# Reshaping a nanobody against an EthD domain protein

The target is an EthD domain-containing protein from Alphaproteobacteria: MIKLIYALRRRNDFSLQAFHERWLVHGRLVTEVAAAIRASDYFQSHTIDAPVNVQLAAMRGITAPPFDGVAEIWWTSLDELMIGAASREGQAAYARLLEDERQFIDLANSSIFLTEEHTIFGNRGRR

The starting binder is a nanobody (VHH): DVQLQESGGGSVQAGGSLTLSCTASGLTNKPALMGWYRQAPGKERELIATITYSGFTLYKDSVQGRFIITRDNTGDNTKSTVTLQMNRLKPEDTAVYYCNTLDGRLGYDTWGQGTRVTVSS

The two are predicted to dock like this:
Amino acid sequence: MIKLIYALRRRNDFSLQAFHERWLVHGRLVTEVAAAIRASDYFQSHTIDAPVNVQLAAMRGITAPPFDGVAEIWWTSLDELMIGAASREGQAAYARLLEDERQFIDLANSSIFLTEEHTIFGNRGRR
Amino acid sequence: DVQLQESGGGSVQAGGSLTLSCTASGLTNKPALMGWYRQAPGKERELIATITYSGFTLYKDSVQGRFIITRDNTGDNTKSTVTLQMNRLKPEDTAVYYCNTLDGRLGYDTWGQGTRVTVSS
């Protein structure tokens, strides 16, 4: 299993709540194109606007602001990701996704990267 | 328990109009996203229109300009109502129409029972 992490910052014309709402709509688009990109799972983690976040960061000396959310896209393997990315349908799907992302994501200040998950404890059924 | 009740389905001639309504009840707060899906016989359920609490809308291309989704955010937080105005209906629009709520923070991913729309040529 391969997982993409997409750590998002919102465009400055969005409140946190409006960004999270807009991102749910993007999630419907991801569902529509999931087969074309050969993704097996998709999750959105919406950053909570909670005072404890300030304390968590301060205790560690962290000065970087939190992201506004994190997306996870999973594939069964890197090969599956690459097959989808090379296909005509997958390329069209990625273009649709990027065009929609431009509407609400501050791409220049967001971060995206592939990971391998290691279960330390818990039972999520993801491998 | 969140419950959704659709209404306004029925039979109409091609070129006609129908208005669907959906009331979500048993809420603790209004959902981030409400929407309409449809399922024709032998086909997968497909998203038709969705609307956020803030009023952003998305439409399936084939209904853009014919269908209008609106949402009533007024009143008490235990209910929320979404409406789908369907204009210039075509036989291809014949399906069961389902209402859906989505809010992961509140734990909502709830579907209605569906309302049947039949468009005759």
């Amino acid at each position: 299993m391969i997982k993409l992490i997409y750590a998002l910052r919102r465009r400055n014309d969005f409140s946190l709540q409006a960004f999270h709402e807009r991102w749910l709509v993007h999630g419907r688009l991801v569902t529509e194109v999931a087969a074309a990109i050969r993704a097996s799972d998709y999750f959105q983690s919406h950053t909570i606007d909670a005072p404890v976040n300030v304390q968590l960061a301060a205790m560690r000396g962290i000065t970087a602001p939190p992201f506004d959310g994190v997306a996870e896209i999973w594939w069964t393997s890197l090969d599956e990701l690459m097959i989808g990315a090379a296909s005509r349908e997958g390329q069209a799907a990625y273009a649709r996704l990027l065009e929609d992302e431009r509407q609400f994501i501050d791409l220049a200040n967001s971060s995206i990267f592939l990971t391998e998950e290691h279960t330390i404890f818990g039972n999520r059924g993801r491998r | 328990d969140v419950q959704l009740q659709e209404s306004g389905g029925g039979s109409v001639q091609a070129g006609g109009s129908l208005t669907l309504s959906c009331t979500a009840s048993g809420l603790t707060n209004k959902p981030a996203l409400m929407g309409w899906y449809r399922q024709a016989p032998g086909k997968e359920r497909e998203l038709i229109a969705t609307i956020t609490y803030s009023g952003f809308t998305l439409y399936k291309d084939s209904v853009q300009g014919r269908f209008i989704i609106t949402r009533d955010n007024t009143g008490d937080n235990t209910k929320s109502t979404v409406t789908l105005q369907m204009n210039r209906l075509k036989p291809e629009d014949t399906a069961v129409y389902y209402c859906n709520t989505l809010d992961g923070r509140l734990g909502y991913d709830t579907w209605g029972q569906g309302t049947r729309v039949t468009v005759s040529s």

The site is a mostly helical patch of the target, where charged Glu21, Arg22 and Arg28 mix with greasy Leu24 and Val25. The nanobody's CDR2 loop covers target Glu21, Arg22 and Val25, while CDR1 touches Leu24, and CDR3 and the framework meet Arg28. Numbering runs sequentially along each chain and follows no antibody scheme.

All structures and changes in binding here come from computation, not experiment. Every swap is in the nanobody, and each variant is built on and compared with the best design so far, called the template.

1. The first variant changes Ser54 to Ile and Leu58 to Ile, both in CDR2. Ser54 hydrogen-bonds to target Glu21 through both side chain and backbone, and Leu58 rests on target Val25. Predicted binding is far weaker, with no reliable placement on the target, so the starting design remains the template. Losing a hydroxyl that suits a carboxylate is a plausible cause, though the different branching at position 58 could also matter.

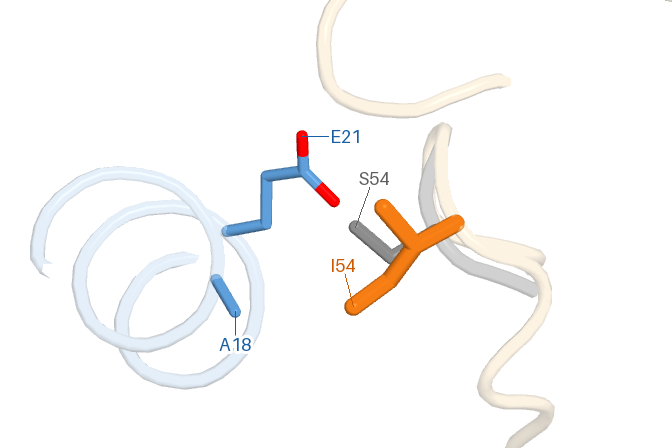
Ser54 to Ile, laid onto the template's pose near target Ala18 and Glu21, with the old side chain gray, the new one orange and target residues blue. Here and below, any dashes link polar atoms that lie close in one sampled model; the text counts only contacts that most of the models share.

2. Next come Tyr53 to Ile in CDR2 and Leu102 to Phe in CDR3. Tyr53 only grazes target Gln17 and Glu21, and Leu102 grazes Leu24 and Arg28. The calculation strongly favors the pair, and it becomes the template. Ile53 stays peripheral, but Phe102 packs against target Arg28, whose flat guanidinium group is a natural partner for an aromatic ring. Binder Thr52 gains a hydrogen bond to Glu21 and Phe56 reaches target Phe14 and Ala18, while binder Tyr37 and Leu47 let go of Arg28, and Thr50 eases off Val25. With so much shifting, neither swap can take sole credit.

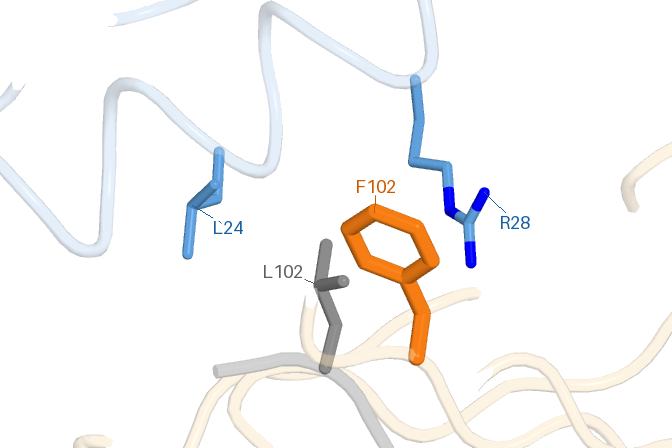
Leu102 to Phe, with target Leu24 and Arg28.

3. Leu33 to Phe in CDR1 is paired with Phe56 to Pro in CDR2. Leu33 lies against target Leu24 and Arg28, while Phe56 spreads across Phe14, Ala18, Glu21 and Arg22. The swaps are predicted to destabilize the complex severely, leaving no credible binding mode, and are dropped. Proline removes a broad ring and restricts the backbone, and Phe33 may be too bulky for its space.

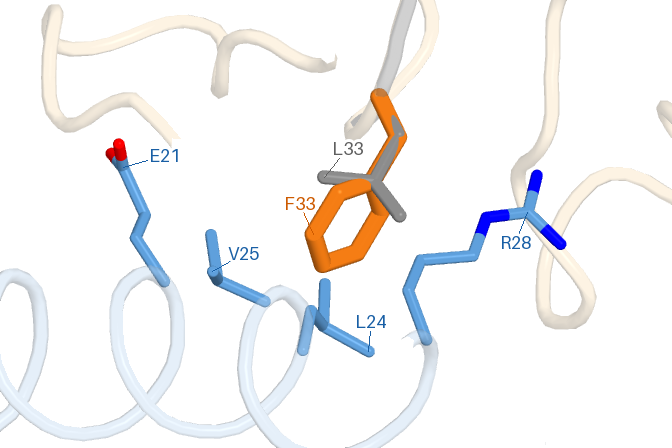
Leu33 to Phe, overlaid on the template's pose with target Glu21, Leu24, Val25 and Arg28.

4. This variant takes Thr50 to Tyr and Thr57 to Val in CDR2. The threonines just brush target Arg28 and Val25, respectively. It is inferior by the score, and the template stands. Tyr50 packs against Val25 and Arg28 and hydrogen-bonds to the latter, while Val57 makes no lasting contact. Binder Leu33 picks up Val25 and Asp109 forms a salt bridge with Arg28, but Phe56 slips off target Ala18 and Glu21. The larger tyrosine may unseat that end of CDR2 at a cost that outweighs the new contacts.

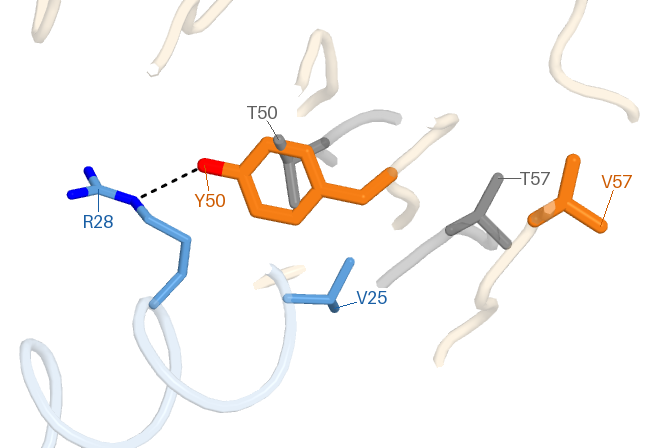
Thr50 to Tyr and Thr57 to Val, with target Val25 and Arg28.

5. In CDR3, the swaps are Gly104 to Ser and Arg105 to Tyr. Neither old residue holds a steady contact with the target. Predicted binding is stronger, and both swaps carry forward. Ser104 settles against target Leu24, while Tyr105 stays out of the interface. Binder Tyr37 regains its hydrogen bond to target Arg28, and Asp109 forms a salt bridge there. Replacing glycine may steady the loop, and removing a positive charge may ease its approach to Arg28.

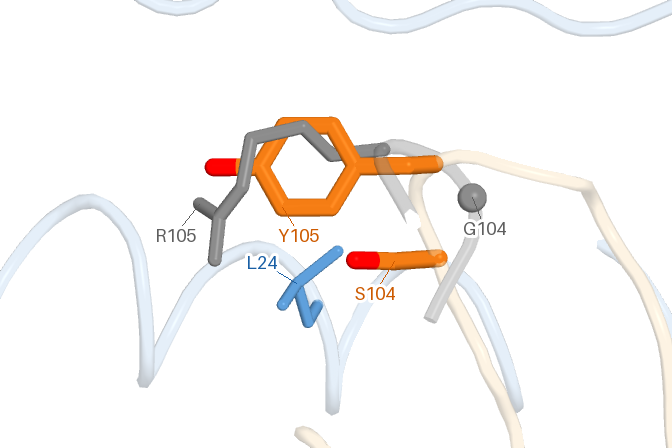
Gly104 to Ser and Arg105 to Tyr, with target Leu24.

6. Leu33 to Asp comes with Ser104 to Phe. Both old residues pack against target Leu24, and Leu33 also touches Arg28. The calculation heavily disfavors this variant and cannot dock it convincingly, so the template is kept. Aspartate would put a charge beside a greasy side chain, and phenylalanine may crowd a spot that serine fits.

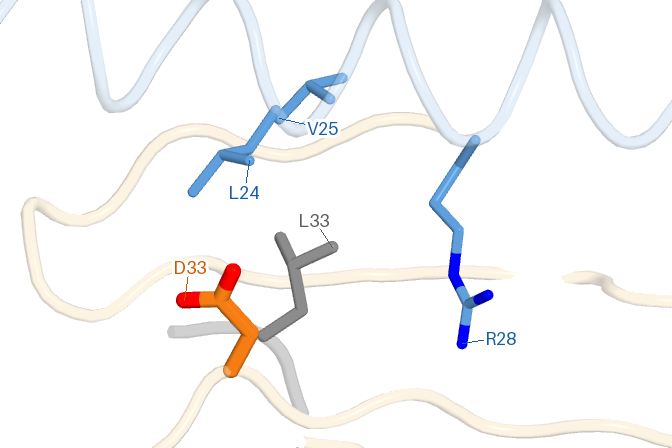
Leu33 to Asp, placed on the template's pose beside target Leu24, Val25 and Arg28.

7. Ser104 to Glu and Asp109 to Leu both alter CDR3. Ser104 contacts target Leu24, and Asp109 supplies the salt bridge to Arg28. Predicted binding is much weaker, with no dependable pose, and neither swap is kept. The loop's net charge is unchanged, but a carboxylate moves from a positive partner to a nonpolar neighbor, probably a poor trade at both positions.

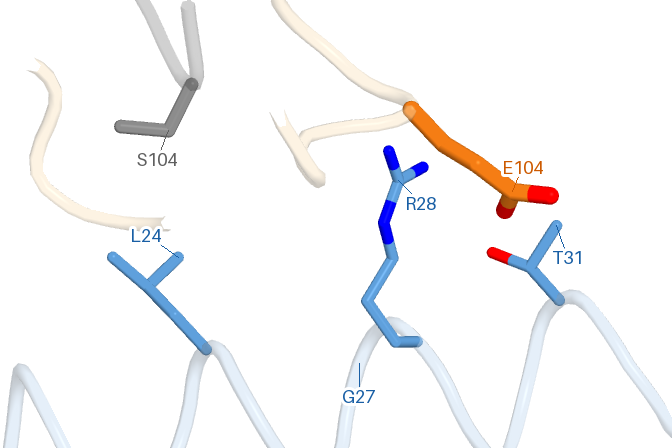
Ser104 to Glu, overlaid on the template's pose with target Leu24, Gly27, Arg28 and Thr31.

8. Binder Thr28 to Asn in CDR1 joins Thr52 to Ser in CDR2. Thr28 has no steady target contact, while Thr52 packs against and hydrogen-bonds to target Glu21. The variant is superior by the score and becomes the template. Ser52 keeps both interactions, Asn28 stays clear of the target, and binder Leu33 gains contact with Val25. Shedding a methyl group might let CDR2 sit more comfortably, but the contacts do not clearly explain the gain.

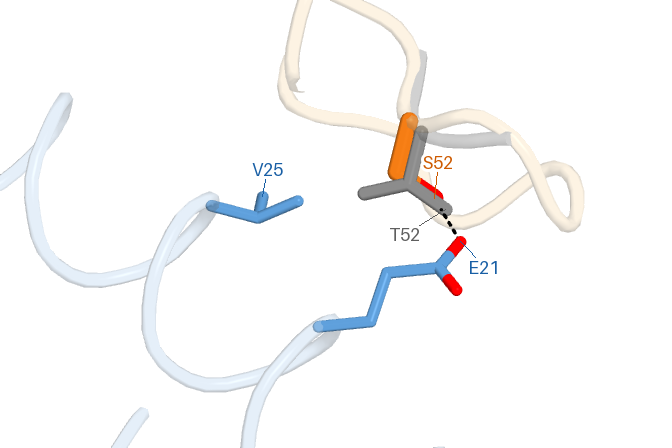
Thr52 to Ser, with target Glu21 and Val25.

9. Gly55 to Lys in CDR2 is combined with Phe102 to Trp. Gly55 skims target Glu21, and Phe102 lies against Arg28. The pair is predicted to destabilize the complex and is set aside. Trp102 keeps Arg28 and adds Leu24, while Lys55 only skims Glu21 and forms no salt bridge. The contacts leave the loss unexplained, although the CDR2 turn may need glycine's flexibility.

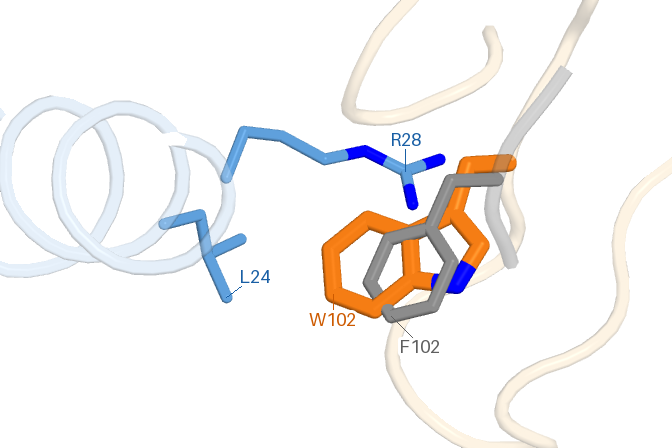
Phe102 to Trp, with target Leu24 and Arg28.

10. Here the swaps are Phe56 to Trp and Phe102 to Asp. Phe56 covers target Phe14, Ala18, Glu21 and Arg22, and Phe102 packs against Arg28. Predicted binding is far weaker, so both phenylalanines stay. Asp102 does touch Arg28 and makes a salt bridge with it, but Trp56 loses Ala18 and binder Ser104 comes off Leu24. An ion pair may be a poor substitute for a ring here, or tryptophan may fit badly at 56.

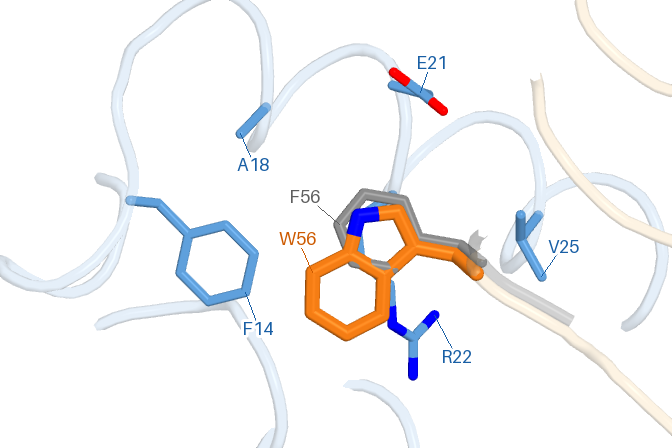
Phe56 to Trp, with target Phe14, Ala18, Glu21, Arg22 and Val25.

11. Thr50 to Ser accompanies Phe56 to Glu. In this template Thr50 packs against target Arg28, and Phe56 occupies its patch from Phe14 to Arg22. The result is greatly inferior by the score, lacks a trustworthy pose and is discarded. Glutamate could in principle pair with target Arg22, but it gives up the ring's packing and brings a like charge near Glu21. Trimming Thr50 may add to the cost.

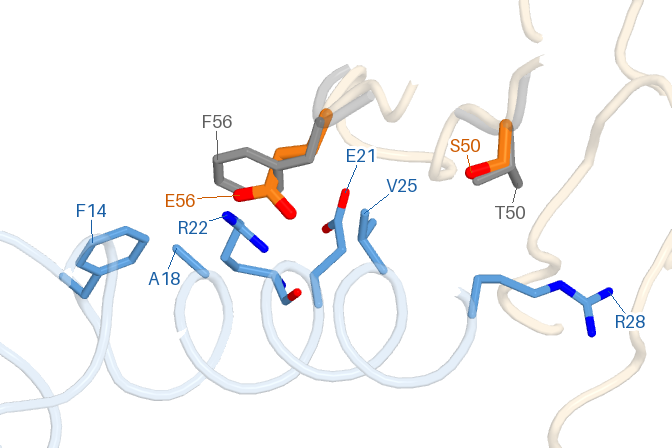
Phe56 to Glu and Thr50 to Ser, placed on the template's pose with target Phe14, Ala18, Glu21, Arg22, Val25 and Arg28.

12. This variant changes Ser52 to Pro and Phe56 to Val. Ser52 hydrogen-bonds to target Glu21, which Phe56 also touches along with Phe14, Ala18 and Arg22. The calculation strongly disfavors it and finds no convincing complex, leaving the template in place. Proline cannot donate a hydrogen bond, and valine, though greasy, is probably too short to span the patch.

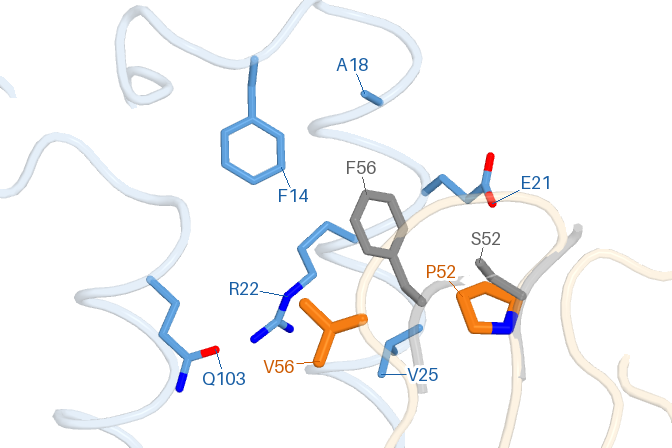
Phe56 to Val and Ser52 to Pro, overlaid on the template's pose with target Phe14, Ala18, Glu21, Arg22, Val25 and Gln103.

13. Thr57 to Phe is tried with Phe102 to Tyr. Thr57 brushes target Val25, and Phe102 rests on Arg28. Predicted binding is essentially unchanged, and the template is retained. Phe57 still only brushes Val25, and Tyr102 packs against Arg28 as before. Position 57 seems peripheral, and the ring at 102 appears to tolerate a hydroxyl.

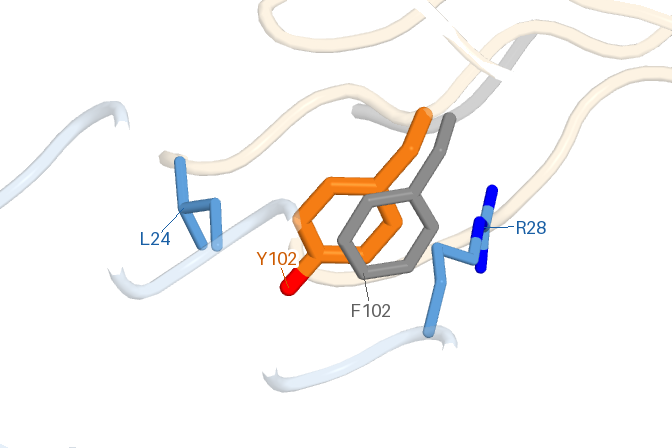
Phe102 to Tyr, with target Leu24 and Arg28.

14. Ser52 to Asp and Gly55 to Val both lie by target Glu21, which Ser52 hydrogen-bonds to and Gly55 lightly touches. They are predicted to destabilize the complex badly, with no settled pose, and are not adopted. Aspartate would face another negative charge, and branched valine may strain the turn.

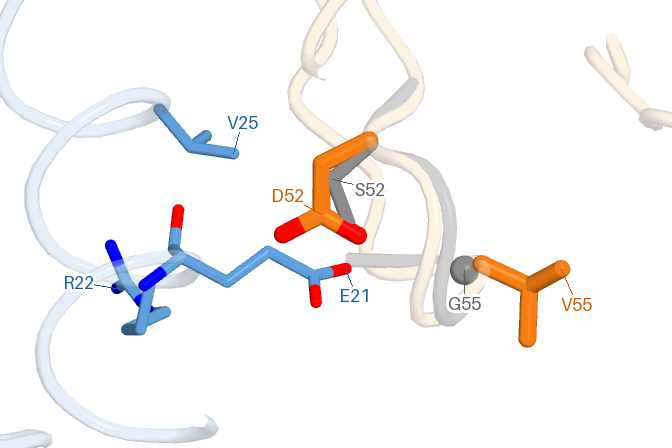
Ser52 to Asp and Gly55 to Val, laid onto the template's pose with target Glu21, Arg22 and Val25.

15. Ile53 to Val is paired with Phe56 to Arg. Ile53 hydrogen-bonds to target Glu21 through its backbone, while Phe56 packs against Phe14, Ala18, Glu21 and Arg22. Predicted binding is far weaker, no reliable pose emerges, and the template stands. Valine could still offer the backbone bond, so suspicion falls on Arg56, which replaces the ring with a positive charge beside target Arg22.

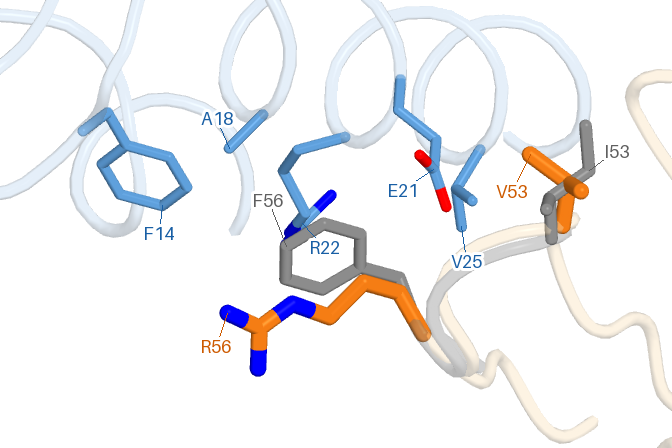
Phe56 to Arg and Ile53 to Val, placed on the template's pose with target Phe14, Ala18, Glu21, Arg22 and Val25.

The best design overall is variant 8, carrying Asn28, Ser52, Ile53, Phe102, Ser104 and Tyr105. Its predicted binding is far stronger than the starting nanobody's, and its interface is modelled with confidence.

Its sequence is: DVQLQESGGGSVQAGGSLTLSCTASGLNNKPALMGWYRQAPGKERELIATISISGFTLYKDSVQGRFIITRDNTGDNTKSTVTLQMNRLKPEDTAVYYCNTFDSYLGYDTWGQGTRVTVSS

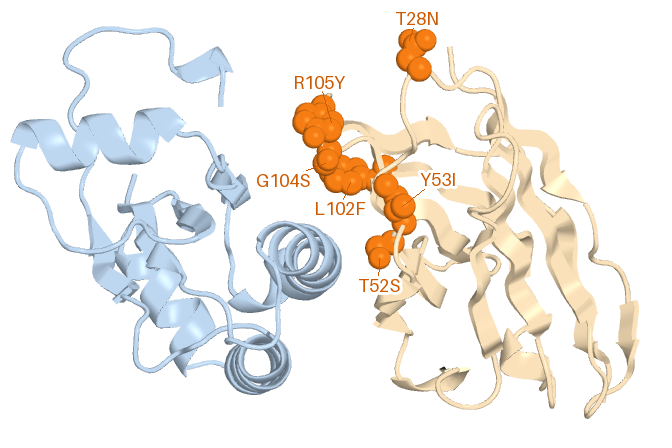
The whole final complex, with the target pale blue, the binder pale orange and side chains that differ from the start as orange spheres.

What does this target want? Since the swaps came in pairs, preferences at single positions are inferences. Around target Glu21, the predictions favor small hydrogen-bond donors, binder Ser52 and Ser54, helped by the backbones of 53 and 54, with glycine kept at 55. Next door they favor Phe56 lying across target Phe14, Ala18, Glu21 and Arg22. Every variant that replaced this ring fared far worse.

Target Arg28 is the other hub. The favored arrangement gives it a Phe or Tyr ring at binder position 102, hydrogen bonds from Tyr37 and Asn100, a salt bridge from Asp109, and packing from Leu33, Thr50 and Leu58. Modest side chains complete the fit: binder Leu33 on target Val25, Ser104 on Leu24, Leu58 on Leu29 and Leu47 on Glu32.

The predictions argue against proline in CDR2, acidic residues beside target Glu21 or Leu24, extra bulk at binder positions 33, 50 and 104, and trading either key ring for a charge. A new contact is no guarantee of stronger predicted binding, especially when an established one is lost with it.